Mutating a helical minibinder against a DUF3168 domain-containing protein

The target is a DUF3168 domain-containing protein from Bacillaceae, possibly a single domain of it, with this sequence: MKRTSLWSLQQALYERLMSDNLLNKKITGVFDEVIEGTPYPYVTIGEPTVLPFETKTSFGEEVAIVLHCWSQYPGKKEAFEILNLILGAITKSPLVITGGFSLLKTELEQMTVIIDIDDVTRHGIIRLKFYINN

The starting design is a 94-residue helical minibinder: MRATLRRLLRLAAKLERKADRVARSDRSSSRDRQAREQKIFELRFKIRRLQHRSRRLLRRANDDDDDEDLRRDIRKLMRYLQKIKRRIERLARQ

Folding the sequences together gives this model.
Amino acid sequence: MKRTSLWSLQQALYERLMSDNLLNKKITGVFDEVIEGTPYPYVTIGEPTVLPFETKTSFGEEVAIVLHCWSQYPGKKEAFEILNLILGAITKSPLVITGGFSLLKTELEQMTVIIDIDDVTRHGIIRLKFYINN
Amino acid sequence: MRATLRRLLRLAAKLERKADRVARSDRSSSRDRQAREQKIFELRFKIRRLQHRSRRLLRRANDDDDDEDLRRDIRKLMRYLQKIKRRIERLARQ
């Protein structure tokens, strides 16, 4: 597990999000850590979860990654628009993953918007699953 | 930083009340169970957000402030949030 596709996948994901013009027109940035005062709206990449996925003849990895958007536009419209732009950026072409890994499949598991405990911030949540063969 | 601490304590208490309401919520129908699961899902993200904000506040207090009472009070908030997190995790397993 320490020699998984995880780092390569995260780098590919970050690069794809940073390079997508439609997404970047709508957000202030893509971050892995949020600094206080970061202007809304923005996207963060959450911590991944890795599960071995196997068949009778091969071994691969199932990687679940949660991406977040943070918006203070009233209502849920902006957050959902950004989540759809995230999905479009990631799925418009297969991610290019280095290190000898092959991306087999990308699935959308969940897309939702909740209101944070402060009753102002909209938290967009998109969970994606990547199936990767070593 | 004390104003931020007071705000976080207020939000933590609000989150605890929401967790308490979920703990007492009806589980008798499929619709009720689904609604409860959605609320627990939201609670899990809300507690993570508050824990992140409290850790950042402690870092600021460590870097910029010699007020040991402030740091102690922030650590108390962090322990309170951990208690709430464990309660939410127990609800998720029920």

All structures and binding outcomes here are computational predictions, and none has been measured.

The binder meets the target with its first two helices. From helix 1, Leu11, Lys14, Leu15 and Lys18 gather around Ile117, which sits in a target loop. Lys14 also hydrogen bonds to that residue's backbone and forms a salt bridge with target Asp119. Helix 2 lies across the target's strands, with Phe41 on Gln110, Thr112 and Ile125, Glu42 on Ile114, and Phe45 on His68, Ile114, His123 and Ile125. Further along, binder Lys46 and Leu50 reach the Ile117 loop, Arg49 lies against target Trp70, and Arg56 touches target Ile35.

Mutations are numbered on the binder. Each variant is built on and compared with the reference, meaning the best design so far, which at first is the starting design.

The first variant combines Leu11Lys with Phe41Leu and is predicted to bind far more weakly. In the reference, Leu11 rests on target Ile117 and Asp118, while Phe41 covers Gln110, Thr112 and Ile125. The variant has no reliable pose, so its contacts cannot be read. Lysine brings a charge next to an isoleucine and leucine covers less surface than an aromatic ring, so either could be responsible.

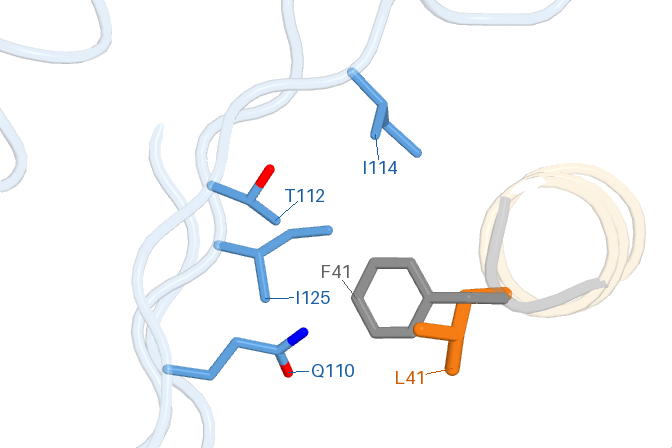
Phe41Leu beside target Gln110, Thr112, Ile114 and Ile125, with the variant overlaid on the earlier pose and, as in all close-ups, the old side chain gray, the new one orange and target residues blue. Here and below, any dashes link polar atoms that lie close in one sampled model; only those that persist from model to model count as bonds in the text.

Leu15Glu, Phe41Leu, Glu42Val and Phe45Val together are predicted to be severely damaging. Again the binder cannot be placed with confidence. The set puts an acid where Leu15 touched target Ile117 and shrinks three helix 2 side chains that lay across the strands. Lost packing is a plausible cause, though the four mutations cannot be separated.

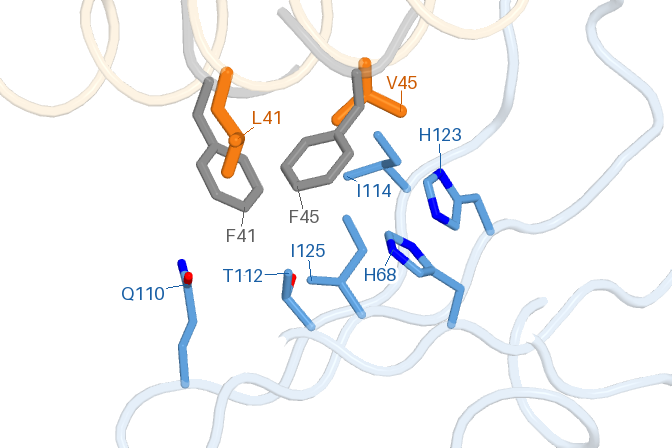
Phe41Leu and Phe45Val, overlaid on the earlier pose, with target His68, Gln110, Thr112, Ile114, His123 and Ile125.

With Arg49His, the modelled interaction gets stronger. Arginine at this helix 2 position packed on target Trp70, hydrogen bonded to Tyr40 and formed a salt bridge with Asp116. Histidine gives up Tyr40, stays on Trp70 and meets Asp116 through a hydrogen bond, while binder Arg56 gains a salt bridge with target Glu36. A compact polar side chain may fit between the tryptophan and the aspartate more easily than a long, flexible one. This variant becomes the reference.

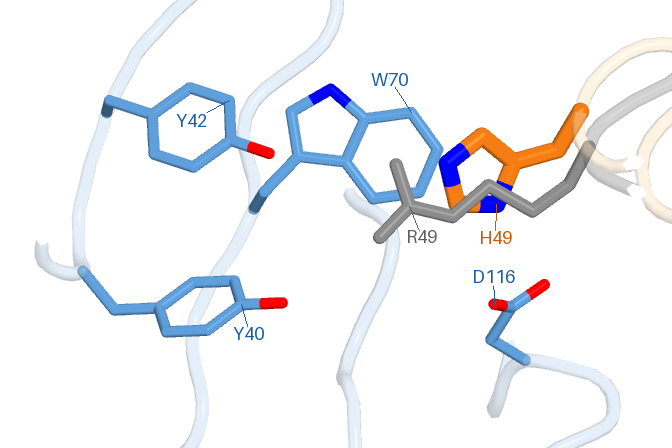
Arg49His with target Tyr40, Tyr42, Trp70 and Asp116.

A variant carrying Ser30Arg, Phe45Ile, Lys46His and His49Arg underperforms in silico. Position 30 has no lasting target contact either way, and His46 touches Asp116 and Ile117 as lysine did. Ile45 lies on target Ile114 and Ile125 but misses His68 and His123, which phenylalanine reached. Arg49 regains its salt bridge with Asp116, yet contacts disappear between binder Phe41 and Ile125, Leu50 and Ile117, and Arg56 and Glu36. Undoing the previous gain probably contributes, and His49 stays in the reference.

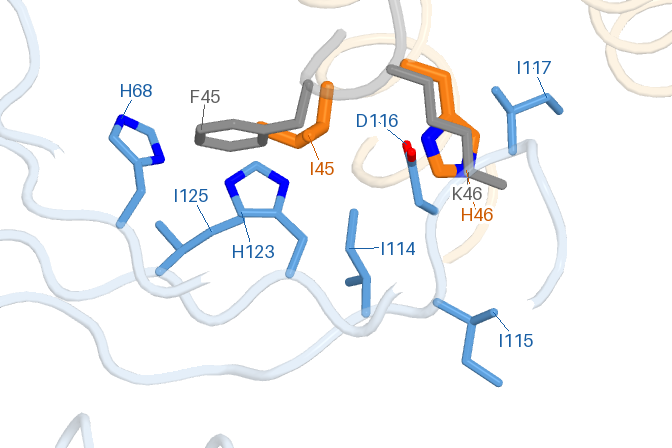
Phe45Ile and Lys46His with target His68, Ile114, Ile115, Asp116, Ile117, His123 and Ile125.

Glu42Arg alone is predicted to bind much worse. Glutamate packed against target Ile114, and with arginine no convincing pose emerges. The mutation both lengthens the side chain and reverses its charge. Since Glu42 shows no salt bridge to the target, the contacts leave open which change matters.

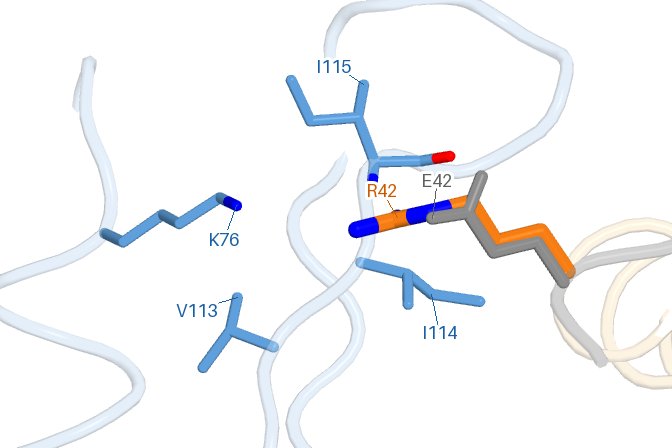
Glu42Arg, overlaid on the earlier pose, with target Lys76, Val113, Ile114 and Ile115.

Thr4Ile, near the start of helix 1, is predicted to be tolerated, with about the same outcome as the reference. Threonine had no persistent target contact. Isoleucine reaches target Glu36, but the salt bridge from binder Arg56 to that same glutamate is lost. The two effects may cancel, and Thr4 is kept.

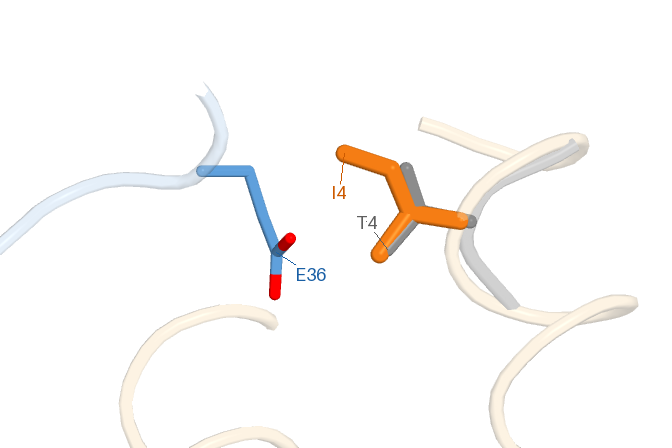
Thr4Ile with target Glu36.

The modelled interaction gets weaker with Arg59Glu. In the current reference, this helix 2 arginine forms a salt bridge with target Glu33, whereas glutamate holds no contact. Binder Arg56 switches from Glu36 to Glu33, and His52 gains a hydrogen bond to the backbone of target Val34, apparently without making up the loss. An acid is probably a poor neighbor for this acidic loop, and Arg59 remains.

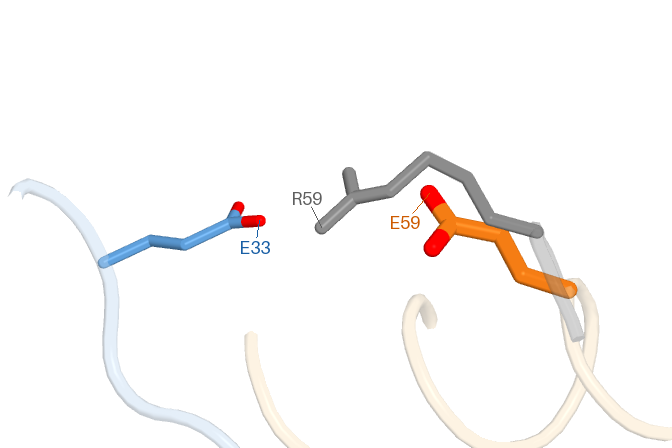
Arg59Glu with target Glu33.

The pair Phe45Gln and Lys83Glu is predicted to be advantageous. Phenylalanine lay on target His68, His123 and Ile125, while glutamine lies on Ile114 and Ile125. Position 83, in helix 3, makes no regular target contact before or after. That makes position 45 the likelier source, although the pair is not separated. Glutamine can pack with its methylene groups while offering a polar tip, which may suit a patch mixing isoleucines and histidines. Ile45 touched the same residues in a variant that fared worse, so these contacts alone do not explain the gain. Both mutations enter the reference.

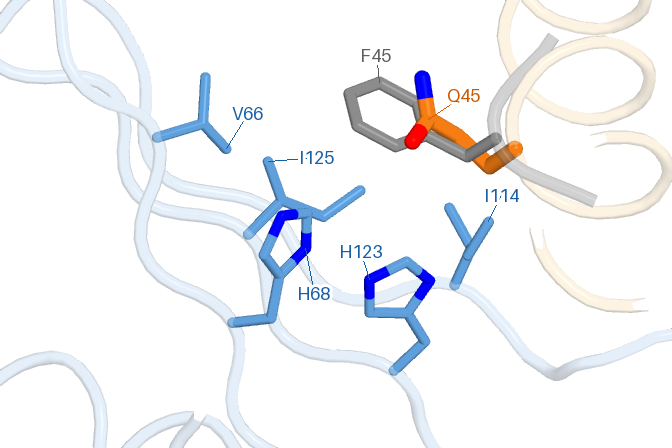
Phe45Gln with target Val66, His68, Ile114, His123 and Ile125.

Phe41His underperforms by a wide margin in silico. The phenyl ring covered target Gln110, Thr112 and Ile125, and the histidine variant has no dependable pose. Histidine is also aromatic, but smaller and more polar. Together with the two variants containing Leu41, this suggests that the site needs a large, nonpolar ring.

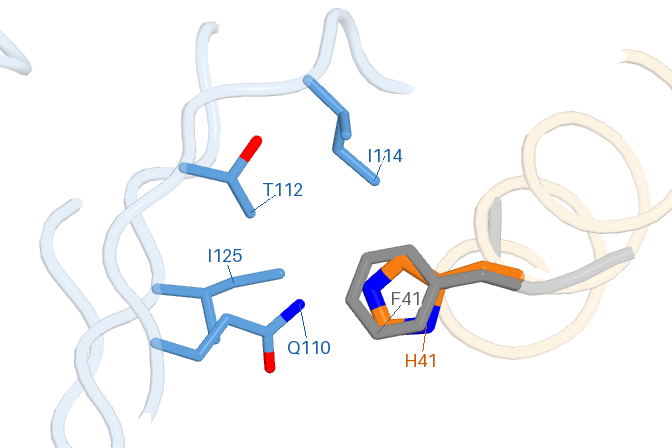
Phe41His, overlaid on the earlier pose, with target Gln110, Thr112, Ile114 and Ile125.

His49Val is predicted to bind far more weakly. Valine still packs on target Trp70 but cannot hydrogen bond to Asp116. Binder Arg53 forms a new salt bridge with that aspartate, which is evidently not enough. The likely lesson is that position 49 needs a polar group of its own facing Asp116.

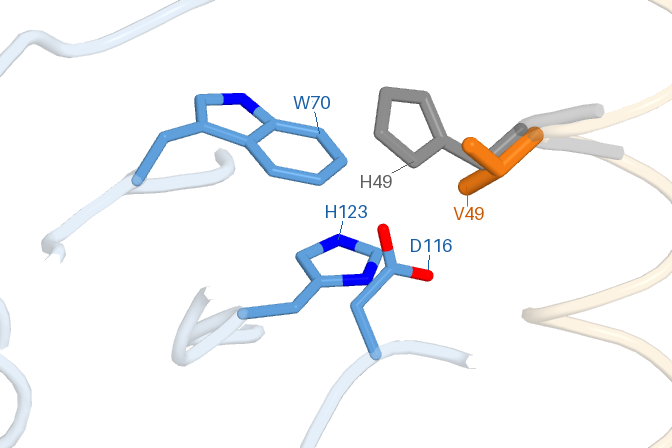
His49Val with target Trp70, Asp116 and His123.

For Glu42Tyr, the modelled interaction gets much weaker. As with arginine, a confident pose is lost when the glutamate lying on target Ile114 is replaced. Tyrosine is neutral, so added positive charge cannot be the whole explanation at this position. Extra bulk, loss of the acid, or both would fit.

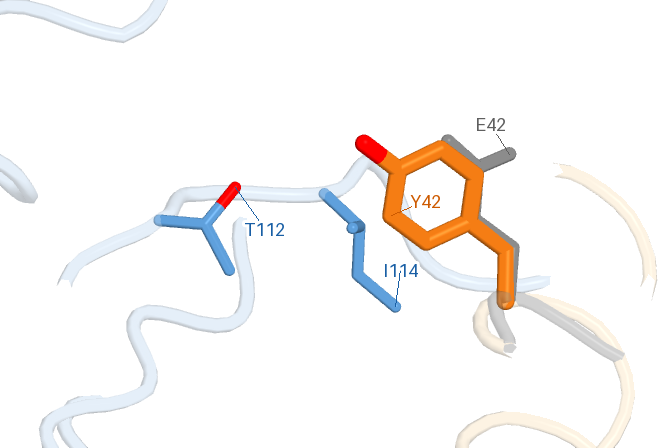
Glu42Tyr, overlaid on the earlier pose, with target Thr112 and Ile114.

Leu11Tyr, Glu42Asp, Lys46Leu and Leu50Val in combination are predicted to bind worse. The first three keep their target partners: Tyr11 on Ile117 and Asp118, Asp42 on Ile114, and Leu46 on Asp116 and Ile117. The shorter Val50 only grazes Ile117, where leucine packed against it. Looser packing there may contribute, but no single mutation can be blamed. The pose does survive with a small acid at position 42.

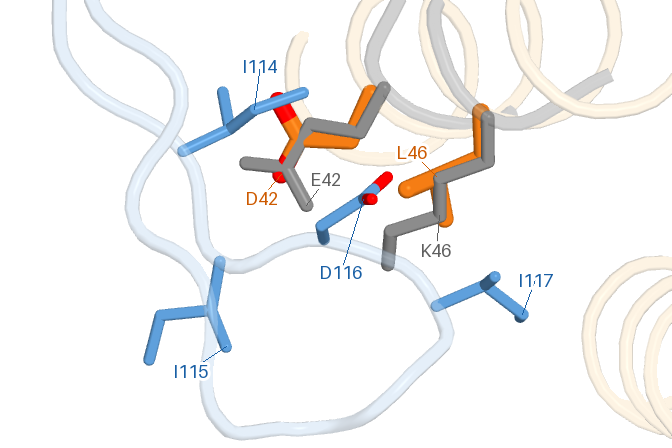
Lys46Leu and Glu42Asp with target Ile114, Ile115, Asp116 and Ile117.

Introducing Lys14Phe, Glu42Lys, Arg56Phe and Arg60Leu is predicted to be highly damaging. No trustworthy pose remains. Phenylalanine cannot reproduce the side-chain bonds of Lys14 to the Ile117 backbone and Asp119, and position 42 again loses its acid. Arg56, which touched target Val34, and Arg60, which brushed Glu36, give up their charges beside an acidic loop. Any of these changes could contribute.

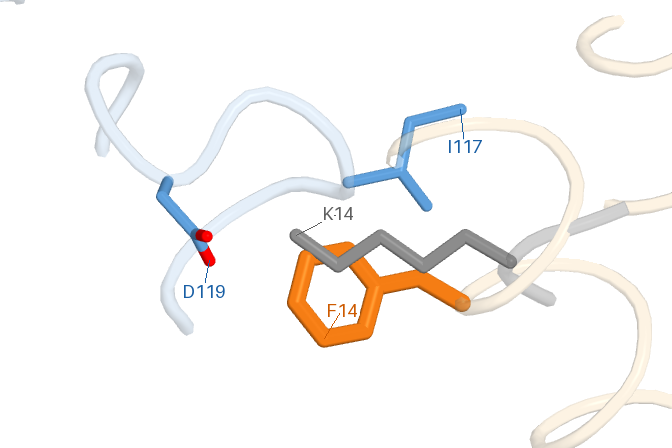
Lys14Phe with target Ile117 and Asp119.

His49Asn is predicted to be tolerated, leaving binding essentially unchanged. Asparagine packs on target Trp70 and hydrogen bonds to Asp116, just as histidine does. Set beside valine and arginine, it suggests that the position favors a compact hydrogen bond donor and does not require a ring. The reference keeps His49.

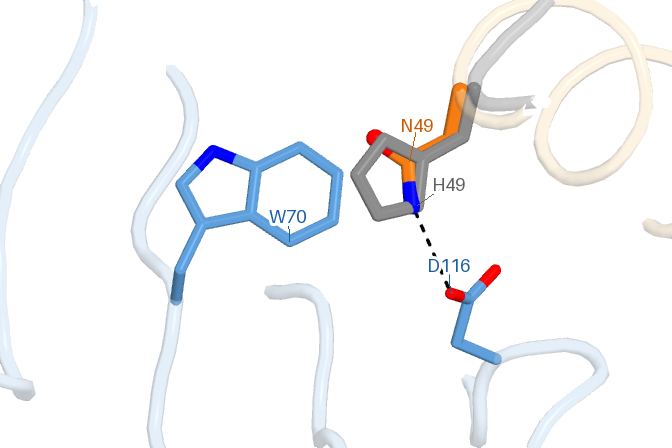
His49Asn with target Trp70 and Asp116.

The variant with Lys46Ala, His52Arg, Arg56Val and Arg71Lys is predicted to bind more tightly. His52 had no stable partner, whereas Arg52 reaches target Glu47 to form a salt bridge. Val56 packs on Glu33 and Ile35 in place of arginine's contact with Val34. Ala46 only skims Asp116 and Ile117, and position 71 in helix 3 stays out of contact. Elsewhere, binder Thr4 now touches Glu36 and Leu50 leaves Ile117. The new charge pair and the nonpolar contact with Ile35 are plausible sources of the gain, but neither is isolated. All four mutations are carried forward.

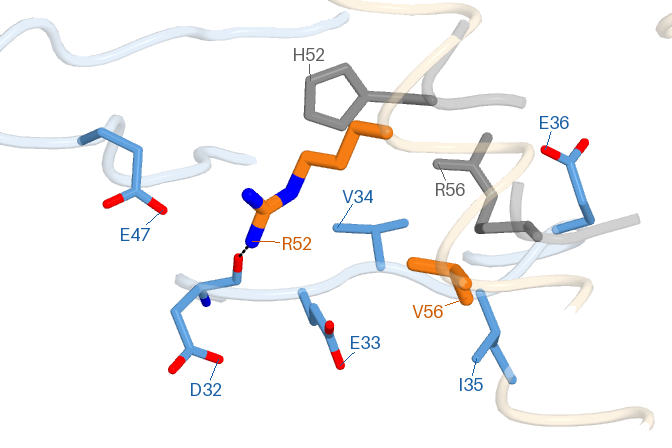
Arg56Val and His52Arg with target Asp32, Glu33, Val34, Ile35, Glu36 and Glu47.

Thr4Gln, Gln45Ile, Arg53Asn and Arg60Ser together strongly underperform in silico. In the reference, Thr4 touches target Glu36, Arg53 forms a salt bridge with it, Arg60 lies on Ile35, and Gln45 lies on Ile114 and Ile125. The variant cannot be positioned reliably. Removing two arginines from the acidic loop could be costly, as could placing a branched, nonpolar residue at position 45.

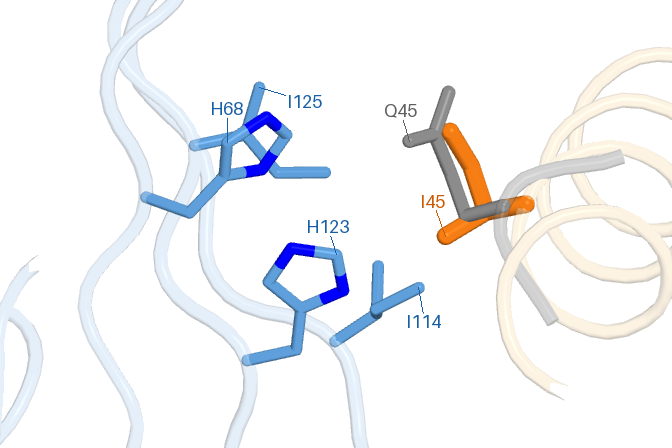
Gln45Ile with target His68, Ile114, His123 and Ile125.

Leu11Val with Arg59His is predicted to bind much more weakly. Here too there is no credible pose. Valine is shorter and less suited to a helix than the leucine that rested on target Ile117 and Asp118. Histidine, mostly uncharged, is unlikely to replace arginine's salt bridge with Glu33. The share of each is unknown.

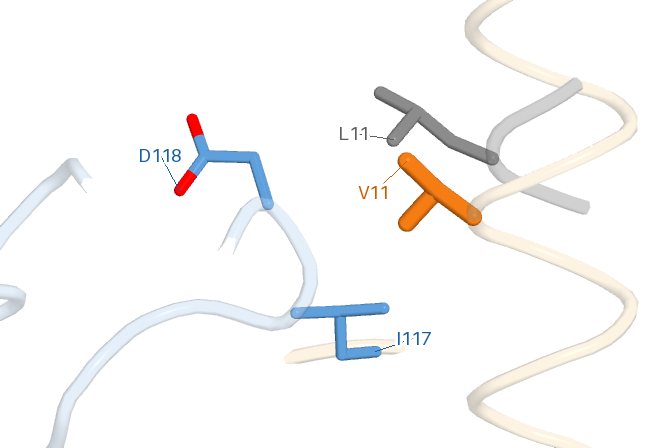
Leu11Val with target Ile117 and Asp118.

On its own, Leu11Tyr is predicted to be very damaging. The pose shifts, and tyrosine hydrogen bonds to the backbone of target Ile115 and packs on Asp116 and Ile117, where leucine lay on Ile117 and Asp118. Binder Leu8 gains Ile117, Phe41 gains Arg127, and Glu42 hydrogen bonds to Thr112. However, Lys14 loses its packing and backbone hydrogen bond with Ile117, and Thr4 leaves Glu36. The larger ring seems to disturb the hold of helix 1 on the loop. Tyr11 kept leucine's contacts in the earlier combination, which also fared worse, so the shift appears to depend on the surrounding sequence.

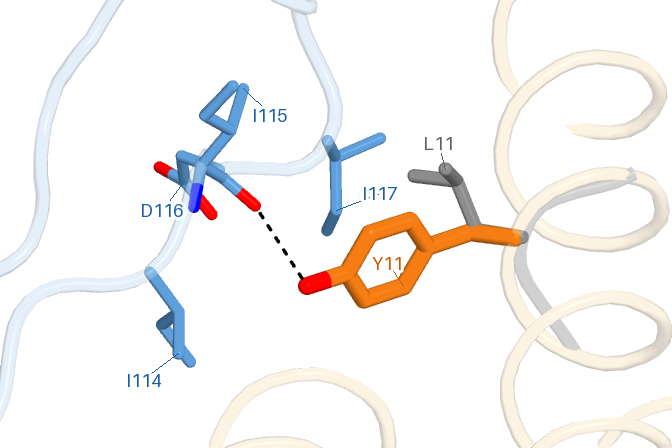
Leu11Tyr with target Ile114, Ile115, Asp116 and Ile117, the old binder overlaid on the new pose.

The best design overall carries Phe45Gln, Lys46Ala, Arg49His, His52Arg, Arg56Val, Arg71Lys and Lys83Glu. It has a confidently modelled interface and is predicted to bind far better than the starting design. Its sequence is: MRATLRRLLRLAAKLERKADRVARSDRSSSRDRQAREQKIFELRQAIRHLQRRSRVLLRRANDDDDDEDLKRDIRKLMRYLQEIKRRIERLARQ

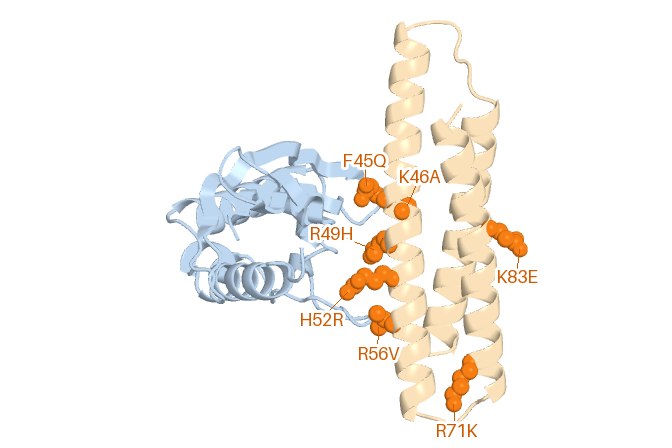
The whole final complex, with the target pale blue, the binder pale orange and side chains that differ from the start as orange spheres.

Against this target, the predictions favor a binder that wraps the Ile117 loop with helix 1. Leucines at binder positions 11 and 15 and the chain of Lys18 supply packing, while Lys14 bonds to the loop's backbone and Asp119, and Arg7 pairs with Asp118. Tyrosine is disfavored at position 11. The other substitutions tried at 11, 14 and 15 also fared poorly, though only in combinations.

Over the target's strands, the predictions favor phenylalanine at binder position 41 and glutamate at 42, and disfavor histidine at the former and arginine or tyrosine at the latter. Glutamine is the best supported choice at 45. Position 49 does best with histidine or asparagine, which can both lie on Trp70 and hydrogen bond to Asp116; arginine does less well and valine much worse.

Toward the end of helix 2, the favored design matches target acids with arginines: Arg52 with Glu47, Arg53 with Glu36 and Arg59 with Glu33. Val56 and Arg60 pack on Ile35. Of these positions only 59 is varied alone, and there the predictions argue against an acid.